# Mutating a nanobody against a PapB/FocB family regulator

Target, a PapB/FocB family fimbrial expression transcriptional regulator from Edwardsiella (possibly a single domain of it): MNENRLSDRKHIDRFLYPGKVPIEHFEMLVELSGIRSKRVIMALERYLVGGEKRKTLCETNAVSLSYFSVKLKQLHNCSVLVMKLCPYYDFSLAKNKNDK

Starting binder, a 120-residue nanobody (VHH): QVQLQESGGGLVQAGGSLRLSCAASGSTSDIYRYGWYRQAPGKEREQVAGITLDGFAHYADSVKGRFTISRDNDTVYLQMNSLKPEDTAVYYCAARHTPYYTGGSRYDYWGQGTQVTVSS

The predicted pose of the binder on its target:
């Protein structure tokens, strides 16, 4: 019996993988999250869309690492909630399964 | 309000280069992001590149390594190198004040477009 011993918290990071988030996806998550500070949004964009390292982007945008981490978690929580809402709204998101 | 005026389009041979310009006027100090979009006949408009107020640029995979977006004050440029016939389209400059989606529009302002035609 195989169990994946990886942390559940790293599971959240895998859904919003640094450098792999399309800009349109990022912008919708920011809208949903209520985050409005341009400085922290620019830092989050460089991380999630651009793949830059946390320390570099926080120094460039004058955002503390702790504040950045709080806002990143806020975006991740929004993303998780959207995924949990999907079964209630639109099965077209699973259309590859339905095409069979 | 913001007005956007594209220029620099034209006819070029495959492998050639063009530089598009977008002059922004009006309430430009609050603009968060400029973008370049293109629309070929019979196709949906697609994002080509975008640049934030701090100079962070991103590109569509189809143009990475060939196109460069840049900004100098209220003018945004798209340097297009190694052009291919499939790059033929009307190119639009776009701008928005906010770093997030607002209502039914992803961009607050659009230019009129400039034609780029790449001959084989």
């Amino acid at each position: 019996m195989n169990e994946n011993r990886l942390s559940d918290r790293k599971h959240i990071d895998r859904f919003l993988y640094p450098g792999k988030v399309p800009i349109e996806h990022f912008e919708m998550l920011v809208e949903l999250s209520g985050i409005r500070s341009k400085r922290v949004i620019m830092a989050l964009e460089r991380y999630l869309v651009g793949g830059e390292k946390r320390k570099t982007l926080c120094e460039t945008n004058a955002v503390s690492l702790s504040y950045f981490s709080v806002k990143l978690k806020q975006l991740h929580n929004c993303s998780v909630l959207v995924m949990k809402l999907c079964p209630y709204y639109d099965f077209s998101l699973a259309k590859n399964k339905n095409d069979k | 309000q913001v007005q956007l005026q594209e220029s620099g389009g034209g006819l070029v041979q495959a492998g050639g280069s063009l530089r598009l310009s977008c002059a922004a006027s009006g309430s430009t100090s609050d603009i968060y992001r400029y973008g370049w979009y293109r629309q070929a006949p019979g196709k949906e408009r697609e994002q080509v590149a975008g640049i934030t107020l701090d100079g962070f640029a991103h590109y569509a995979d189809s143009v990475k390594g060939r196109f460069t977006i840049s900004r100098d004050n209220d003018t945004v440029y798209l340097q297009m190198n190694s052009l291919k016939p499939e790059d033929t389209a009307v190119y639009y400059c776009a701008a928005r004040h906010t770093p997030y989606y607002t209502g039914g529009s992803r961009y607050d302002y659009w230019g009129q477009g400039t034609q780029v035609t790449v001959s084989s």

The site is mostly helical. On the target, acidic E24, E27, E31 and E45 and basic K38 and R46 lie among nonpolar I23, V30, I41 and M42, while R36 belongs to a loop. Numbering is sequential along each chain and follows no antibody scheme.

In the starting binder, CDR1 places R33 between target E27 and E45, CDR2 covers the target's M42 to G50 stretch, and CDR3 reaches from target E24 to I41. Each mutant is compared with the template, meaning the best design so far. All structures and binding effects here are computed, and none is measured.

## Y101I

Status of Y101I: predicted affinity improves over the template. The CDR3 tyrosine only grazes target E27 and E31, whereas isoleucine settles against E31. A compact branched side chain may fit better along the glutamate's carbon stem, even though neighboring binder Y100 loses contact with target V30 and E31. Y101I enters the template.

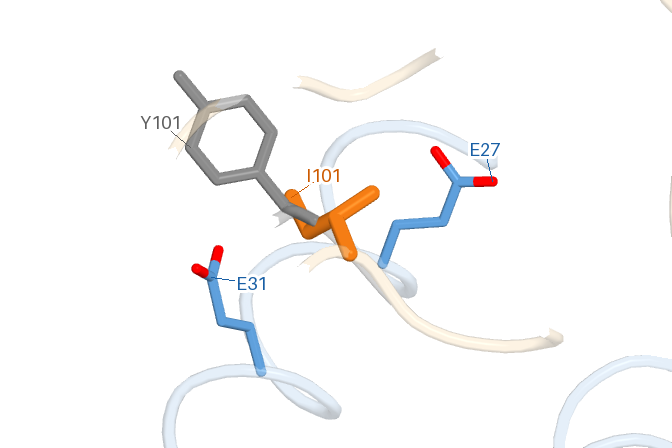
Y101I near target E27 and E31, with the old side chain gray, the new one orange and target residues blue. These views use one predicted model apiece and draw its polar contacts as dashes; the discussion ignores those that don't recur across predictions.

## G103Y

Evaluated G103Y: this mutant is predicted to bind about as strongly as the template. In CDR3, glycine's faint contact with target E31 becomes a backbone hydrogen bond. That bond does not use the tyrosine ring and brings no clear net gain, so the template stays as it is.

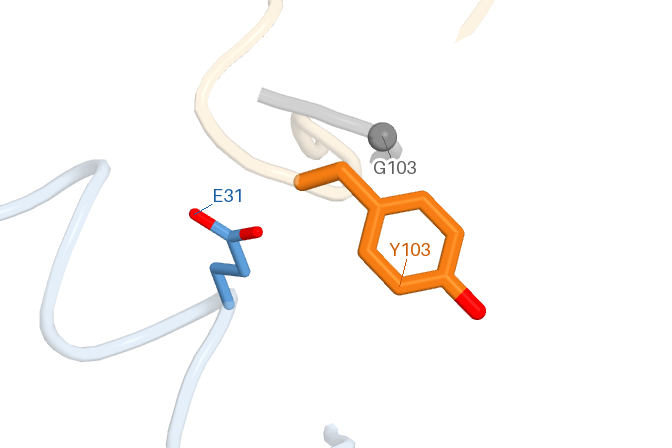
G103Y beside target E31.

## R106Y

The model says R106Y weakens the interface. This CDR3 arginine lies against target E24 and forms a salt bridge with E27. Tyrosine keeps the first contact but loses the second, and leaving E27 without this polar partner is a plausible cost. The template keeps R106.

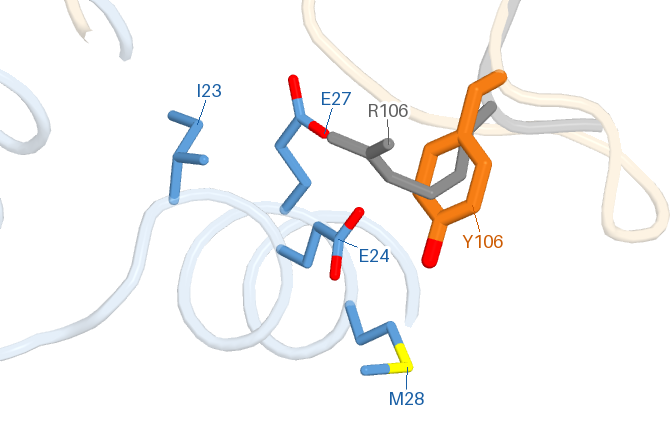
R106Y among target I23, E24, E27 and M28.

## R33H + F56I

Status of R33H + F56I: predicted affinity falls far below the template's. R33 in CDR1 forms salt bridges with target E27 and E45, and F56 in CDR2 covers target E45, R46 and G50. Histidine is shorter than arginine and mostly neutral, while isoleucine lacks phenylalanine's broad face. The mutant cannot be placed reliably, and either change could be responsible.

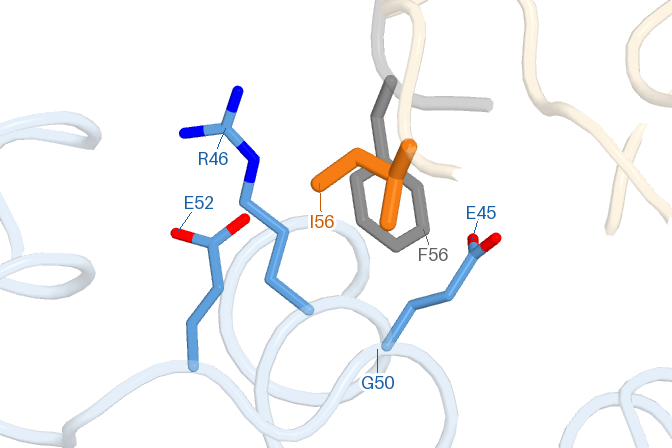
F56I with target E45, R46, G50 and E52.

## Y32M + P99W

Evaluated Y32M + P99W: binding is expected to be much weaker. In the template, Y32 of CDR1 rests on target K38 and M42 and hydrogen-bonds to E45, while P99 of CDR3 fits against target K38 and I41. Methionine drops the hydroxyl, and tryptophan puts bulk where a small rigid ring sat. Both are plausible costs, but the binding geometry is uncertain.

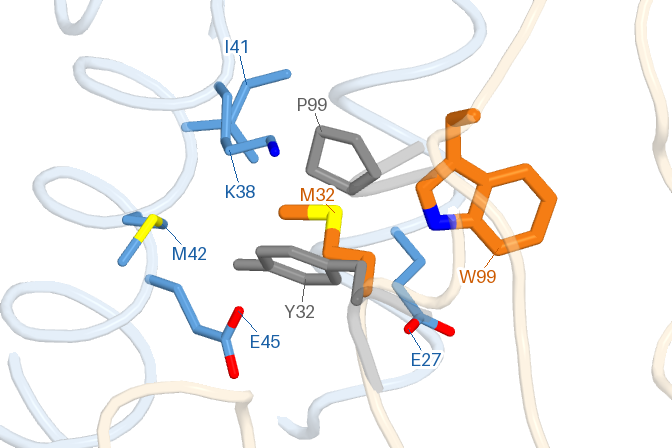
Y32M + P99W overlaid on the template's pose, near target E27, K38, I41, M42 and E45.

## H58F + Y100Q

The model says H58F + Y100Q sharply weakens the interface. H58 in CDR2 touches target I23 and V49, and Y100 in CDR3 lies along target R36. Phenylalanine looks reasonable for the nonpolar pair, while glutamine removes an aromatic face of the kind arginine often favors. With no dependable structure for the mutant, the two effects stay unresolved.

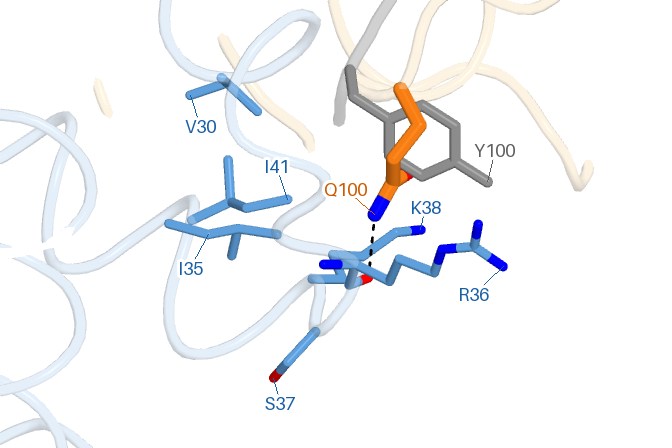
Y100Q near target V30, I35, R36, K38 and I41.

## I101N + R106Y

Status of I101N + R106Y: predicted affinity drops below the template's. Asparagine makes the CDR3 contact with target E31 polar, and tyrosine again removes the charge that pairs with target E27. The mutant's placement is uncertain. R106Y is already unfavorable alone, so this says little about I101N.

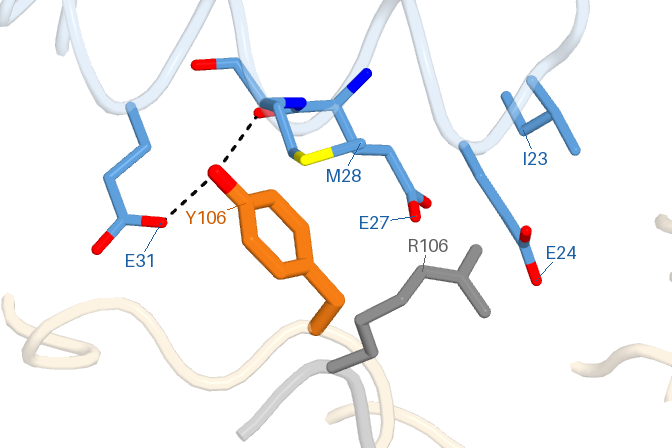
R106Y with target I23, E24, E27, M28 and E31.

## D54I

Evaluated D54I: the mutant is predicted to bind more weakly. D54 in CDR2 touches target M42 and forms a salt bridge with R46. Isoleucine could suit the methionine but cannot pair with the arginine. Although no trustworthy pose emerges, this single mutation suggests that the charge is worth more here than added nonpolar surface.

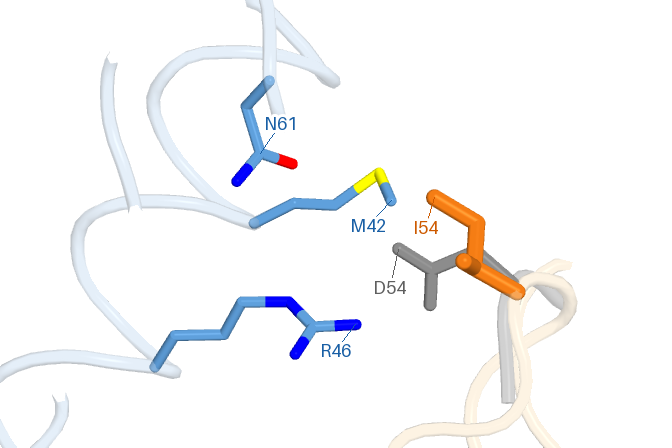
D54I overlaid on the template's pose, near target M42, R46 and N61.

## R33F + G103E

The model says R33F + G103E greatly weakens the interface. Phenylalanine cannot reproduce the CDR1 salt bridges to target E27 and E45. Glutamate adds negative charge in CDR3, where glycine brushes target E31. Both seem poorly matched to an acidic surface, though the mutant's contacts cannot be established.

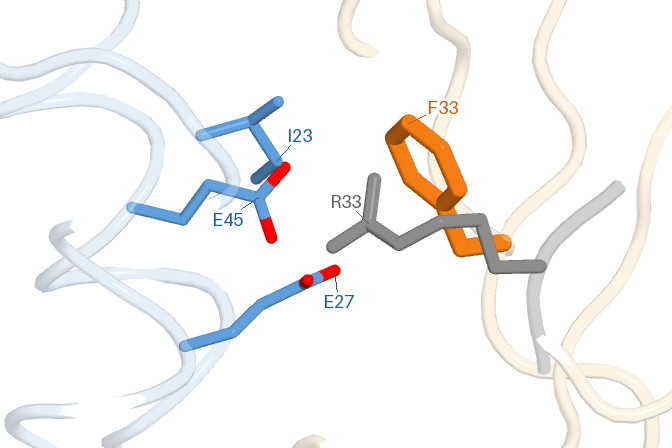
R33F among target I23, E27 and E45.

## R33L + Y100F

Status of R33L + Y100F: predicted affinity is greatly reduced. Leucine removes the positive charge between target E27 and E45. Phenylalanine keeps the ring that lies along target R36 and loses only the hydroxyl. R33L is chemically the more drastic change, but this pair does not isolate it, and its pose is unreliable.

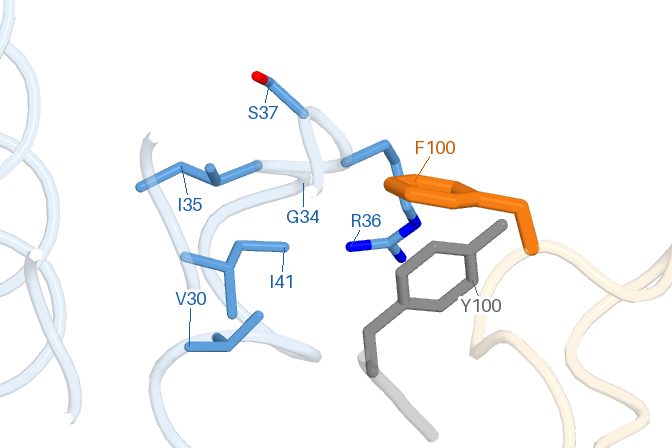
Y100F overlaid on the template's pose, near target V30, I35, R36 and I41.

## Y32I + D54Y

Evaluated Y32I + D54Y: much weaker binding is predicted. Both binder positions border target M42. Isoleucine cannot make Y32's hydrogen bond to target E45, and tyrosine cannot make D54's salt bridge to target R46. The model finds no convincing arrangement, so these losses are only candidate explanations.

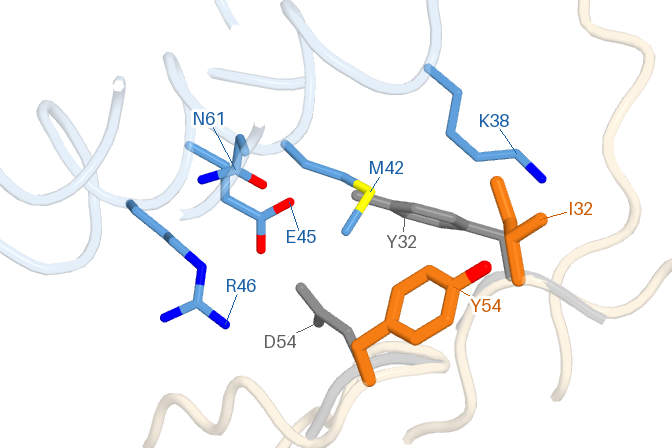
Y32I + D54Y overlaid on the template's pose, near target K38, M42, E45 and R46.

## Y32N + Y100R

The model says Y32N + Y100R severely weakens the interface. Asparagine offers less surface to target K38 and M42 than tyrosine does. Arginine at binder position 100 would bring a like charge toward target R36. Either could hurt, and the mutant's orientation is too uncertain to tell.

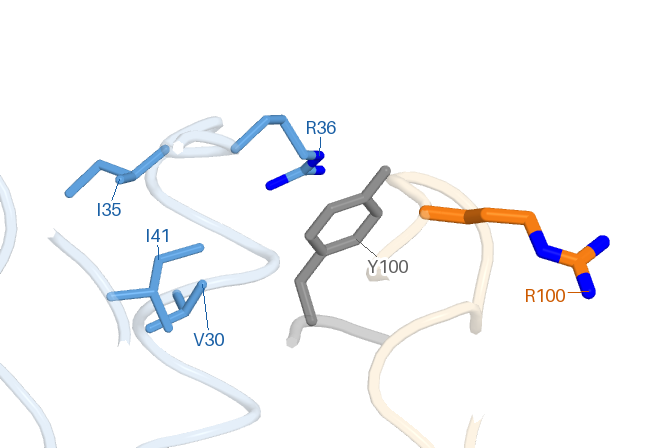
Y100R overlaid on the template's pose, near target V30, I35, R36 and I41.

## T102S

Status of T102S: predicted affinity declines. This CDR3 threonine only skims target E31 and R36, and serine removes just a methyl group. The contacts do not explain the loss, and the mutant has no well-defined pose. Threonine's branching may help shape the loop.

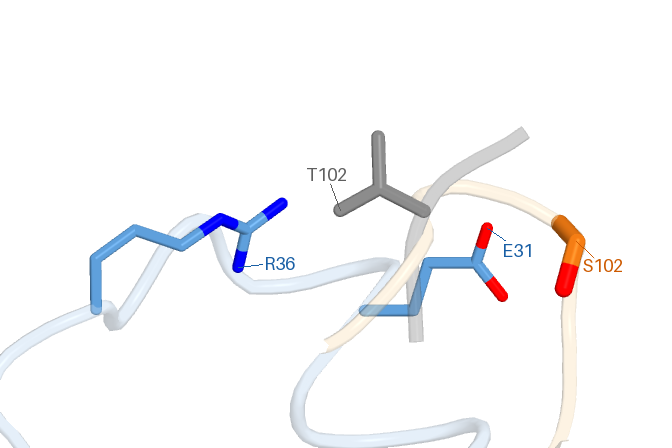
T102S overlaid on the template's pose, near target E31 and R36.

## G104Q

Evaluated G104Q: binding is expected to be weaker. G104 in CDR3 makes only glancing contact with target E31, so little direct interaction is at stake. The loop may need glycine's small size or backbone freedom, though the mutant is not modelled well enough to confirm this.

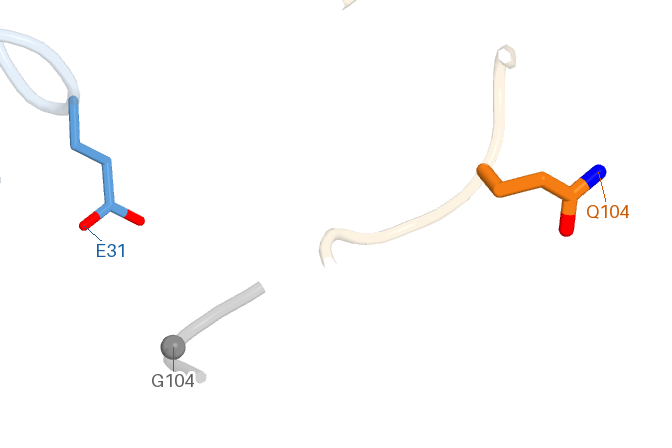
G104Q overlaid on the template's pose, near target E31.

## R96K + T102D

The model says R96K + T102D weakens the interface by a wide margin. R96 in CDR3 forms a salt bridge with target E27, and lysine keeps the charge with less reach and fewer hydrogen-bond donors. Aspartate at binder position 102 puts an acid near target E31, though also near R36. The geometry is unresolved and neither mutation can be singled out. The template still carries only Y101I.

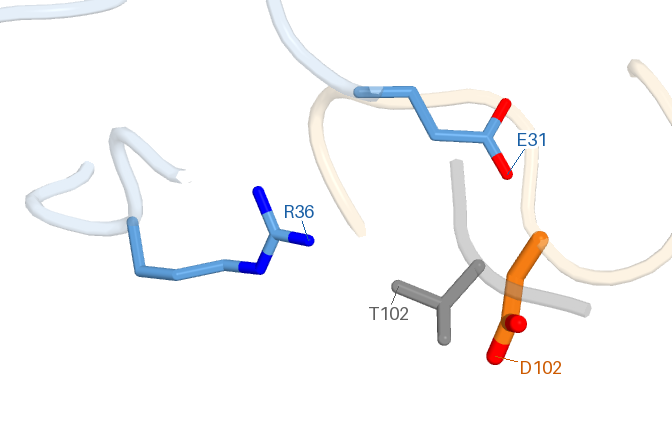
T102D with target E31 and R36.

## G103Y + S105R

Status of G103Y + S105R: predicted affinity rises above the template's. Y103 again makes a backbone hydrogen bond to target E31. Since G103Y alone is about neutral, the gain points to S105R, alone or in concert with it. Yet neither serine nor arginine at this CDR3 position touches the target consistently, so the contacts leave the gain unexplained. Longer-range attraction to the acidic surface is one possibility. Both mutations are carried forward.

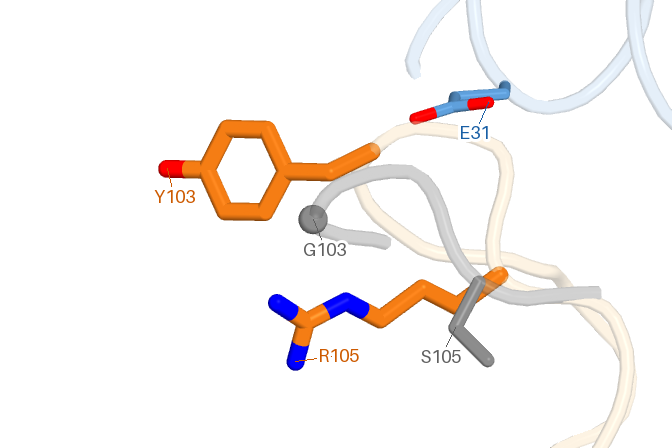
G103Y + S105R near target E31.

## T52R

Evaluated T52R: this mutant is predicted to bind more strongly than the template. The CDR2 threonine hardly reaches target E45. Arginine forms a salt bridge with E45, hydrogen-bonds to the backbone of target M42 and lies against both residues. These gains apparently outweigh the like charge of nearby target R46, which binder D54 may help offset. T52R joins the template.

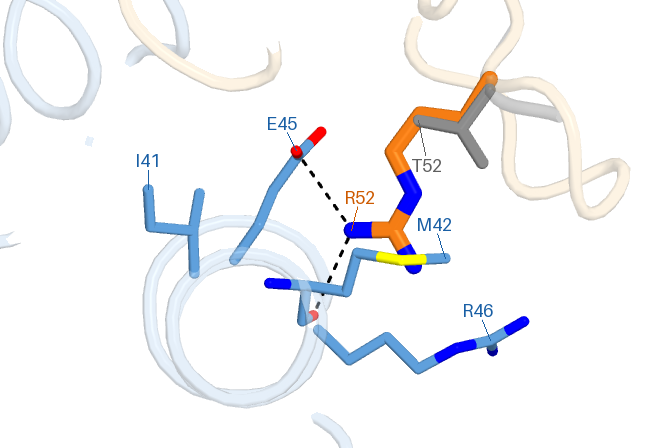
T52R among target I41, M42, E45 and R46.

## Y32T + R33L

The model says Y32T + R33L weakens the interface drastically. T32 no longer holds the tyrosine's contacts with target K38 and M42. L33 loses the salt bridges to target E27 and E45 and merely brushes E27. Binder R52 also loses its hydrogen bond and packing with target M42, which suggests that these CDR1 residues help seat CDR2. Neither mutation is kept.

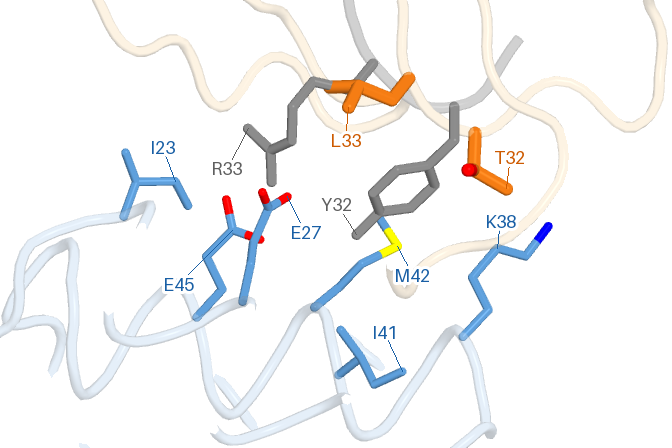
Y32T + R33L with target I23, E27, K38, I41, M42 and E45.

## L53S + R106H

Status of L53S + R106H: predicted affinity improves on the template. In CDR2, L53 has only marginal contact with target K38 and M42, and serine keeps a light touch on K38. In CDR3, R106 by now forms salt bridges with target E24 and E27. Histidine gives these up, but lies against E24 and M28 and hydrogen-bonds to E27. Binder framework residue Y37 also gains a hydrogen bond to target E24.

Unlike the earlier tyrosine, histidine keeps a polar link to E27, which may matter more than charge at this position. The two mutations are not separated, so they share the credit, and both are kept.

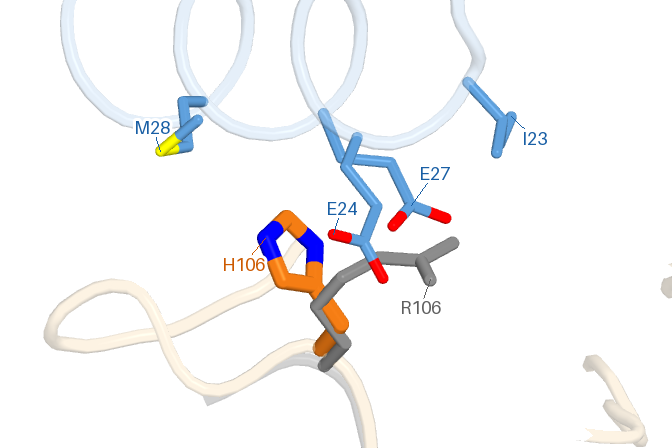
R106H among target I23, E24, E27 and M28.

## The final design and what the target wants

The best design overall carries T52R + L53S + Y101I + G103Y + S105R + R106H. It is predicted to bind far more strongly than the starting nanobody, and its interface is modelled with confidence.

Final sequence: QVQLQESGGGLVQAGGSLRLSCAASGSTSDIYRYGWYRQAPGKEREQVAGIRSDGFAHYADSVKGRFTISRDNDTVYLQMNSLKPEDTAVYYCAARHTPYITYGRHYDYWGQGTQVTVSS

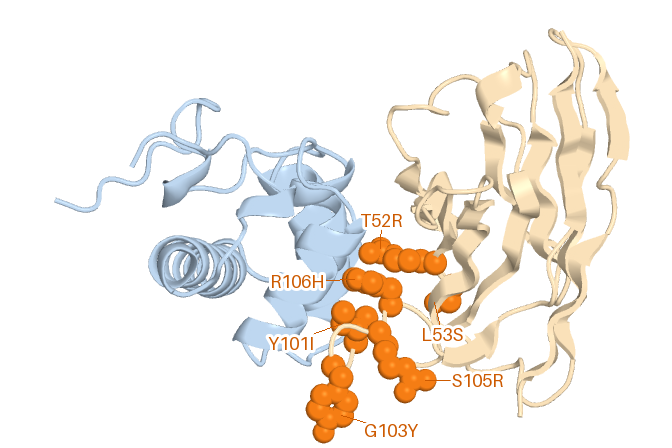
The final complex, with the target pale blue, the binder pale orange and side chains that differ from the start as orange spheres.

The predictions favor a binder that supplies partners for the target's glutamates. Binder R33 bridges target E27 and E45, R96 pairs with E27, and R52 pairs with E45. Every mutant lacking R33 fares far worse, although each also carries a second mutation. At binder position 106, arginine or histidine provides a polar link to target E27, while framework Y37 and Q47 hydrogen-bond to target E24. Target R46 calls for the opposite charge, supplied by binder D54.

Around these pairs, the models favor keeping the binder's rings: Y32 on target K38 and M42, F56 on E45, R46 and G50, H58 on I23, P99 on K38 and I41, and Y100 on R36 and I41. These too are changed only in double mutants, so their individual weights are unknown. Near target E31, the favored arrangement is a compact, nonpolar I101 with backbone hydrogen bonds from Y103 and G104, followed by R105, whose role is unclear.

The predictions argue against uncharged replacements for binder R33, a nonpolar residue in place of D54, and tyrosine at 106. They also favor leaving binder T102 and G104 alone, since changing either is costly despite how little they touch the target.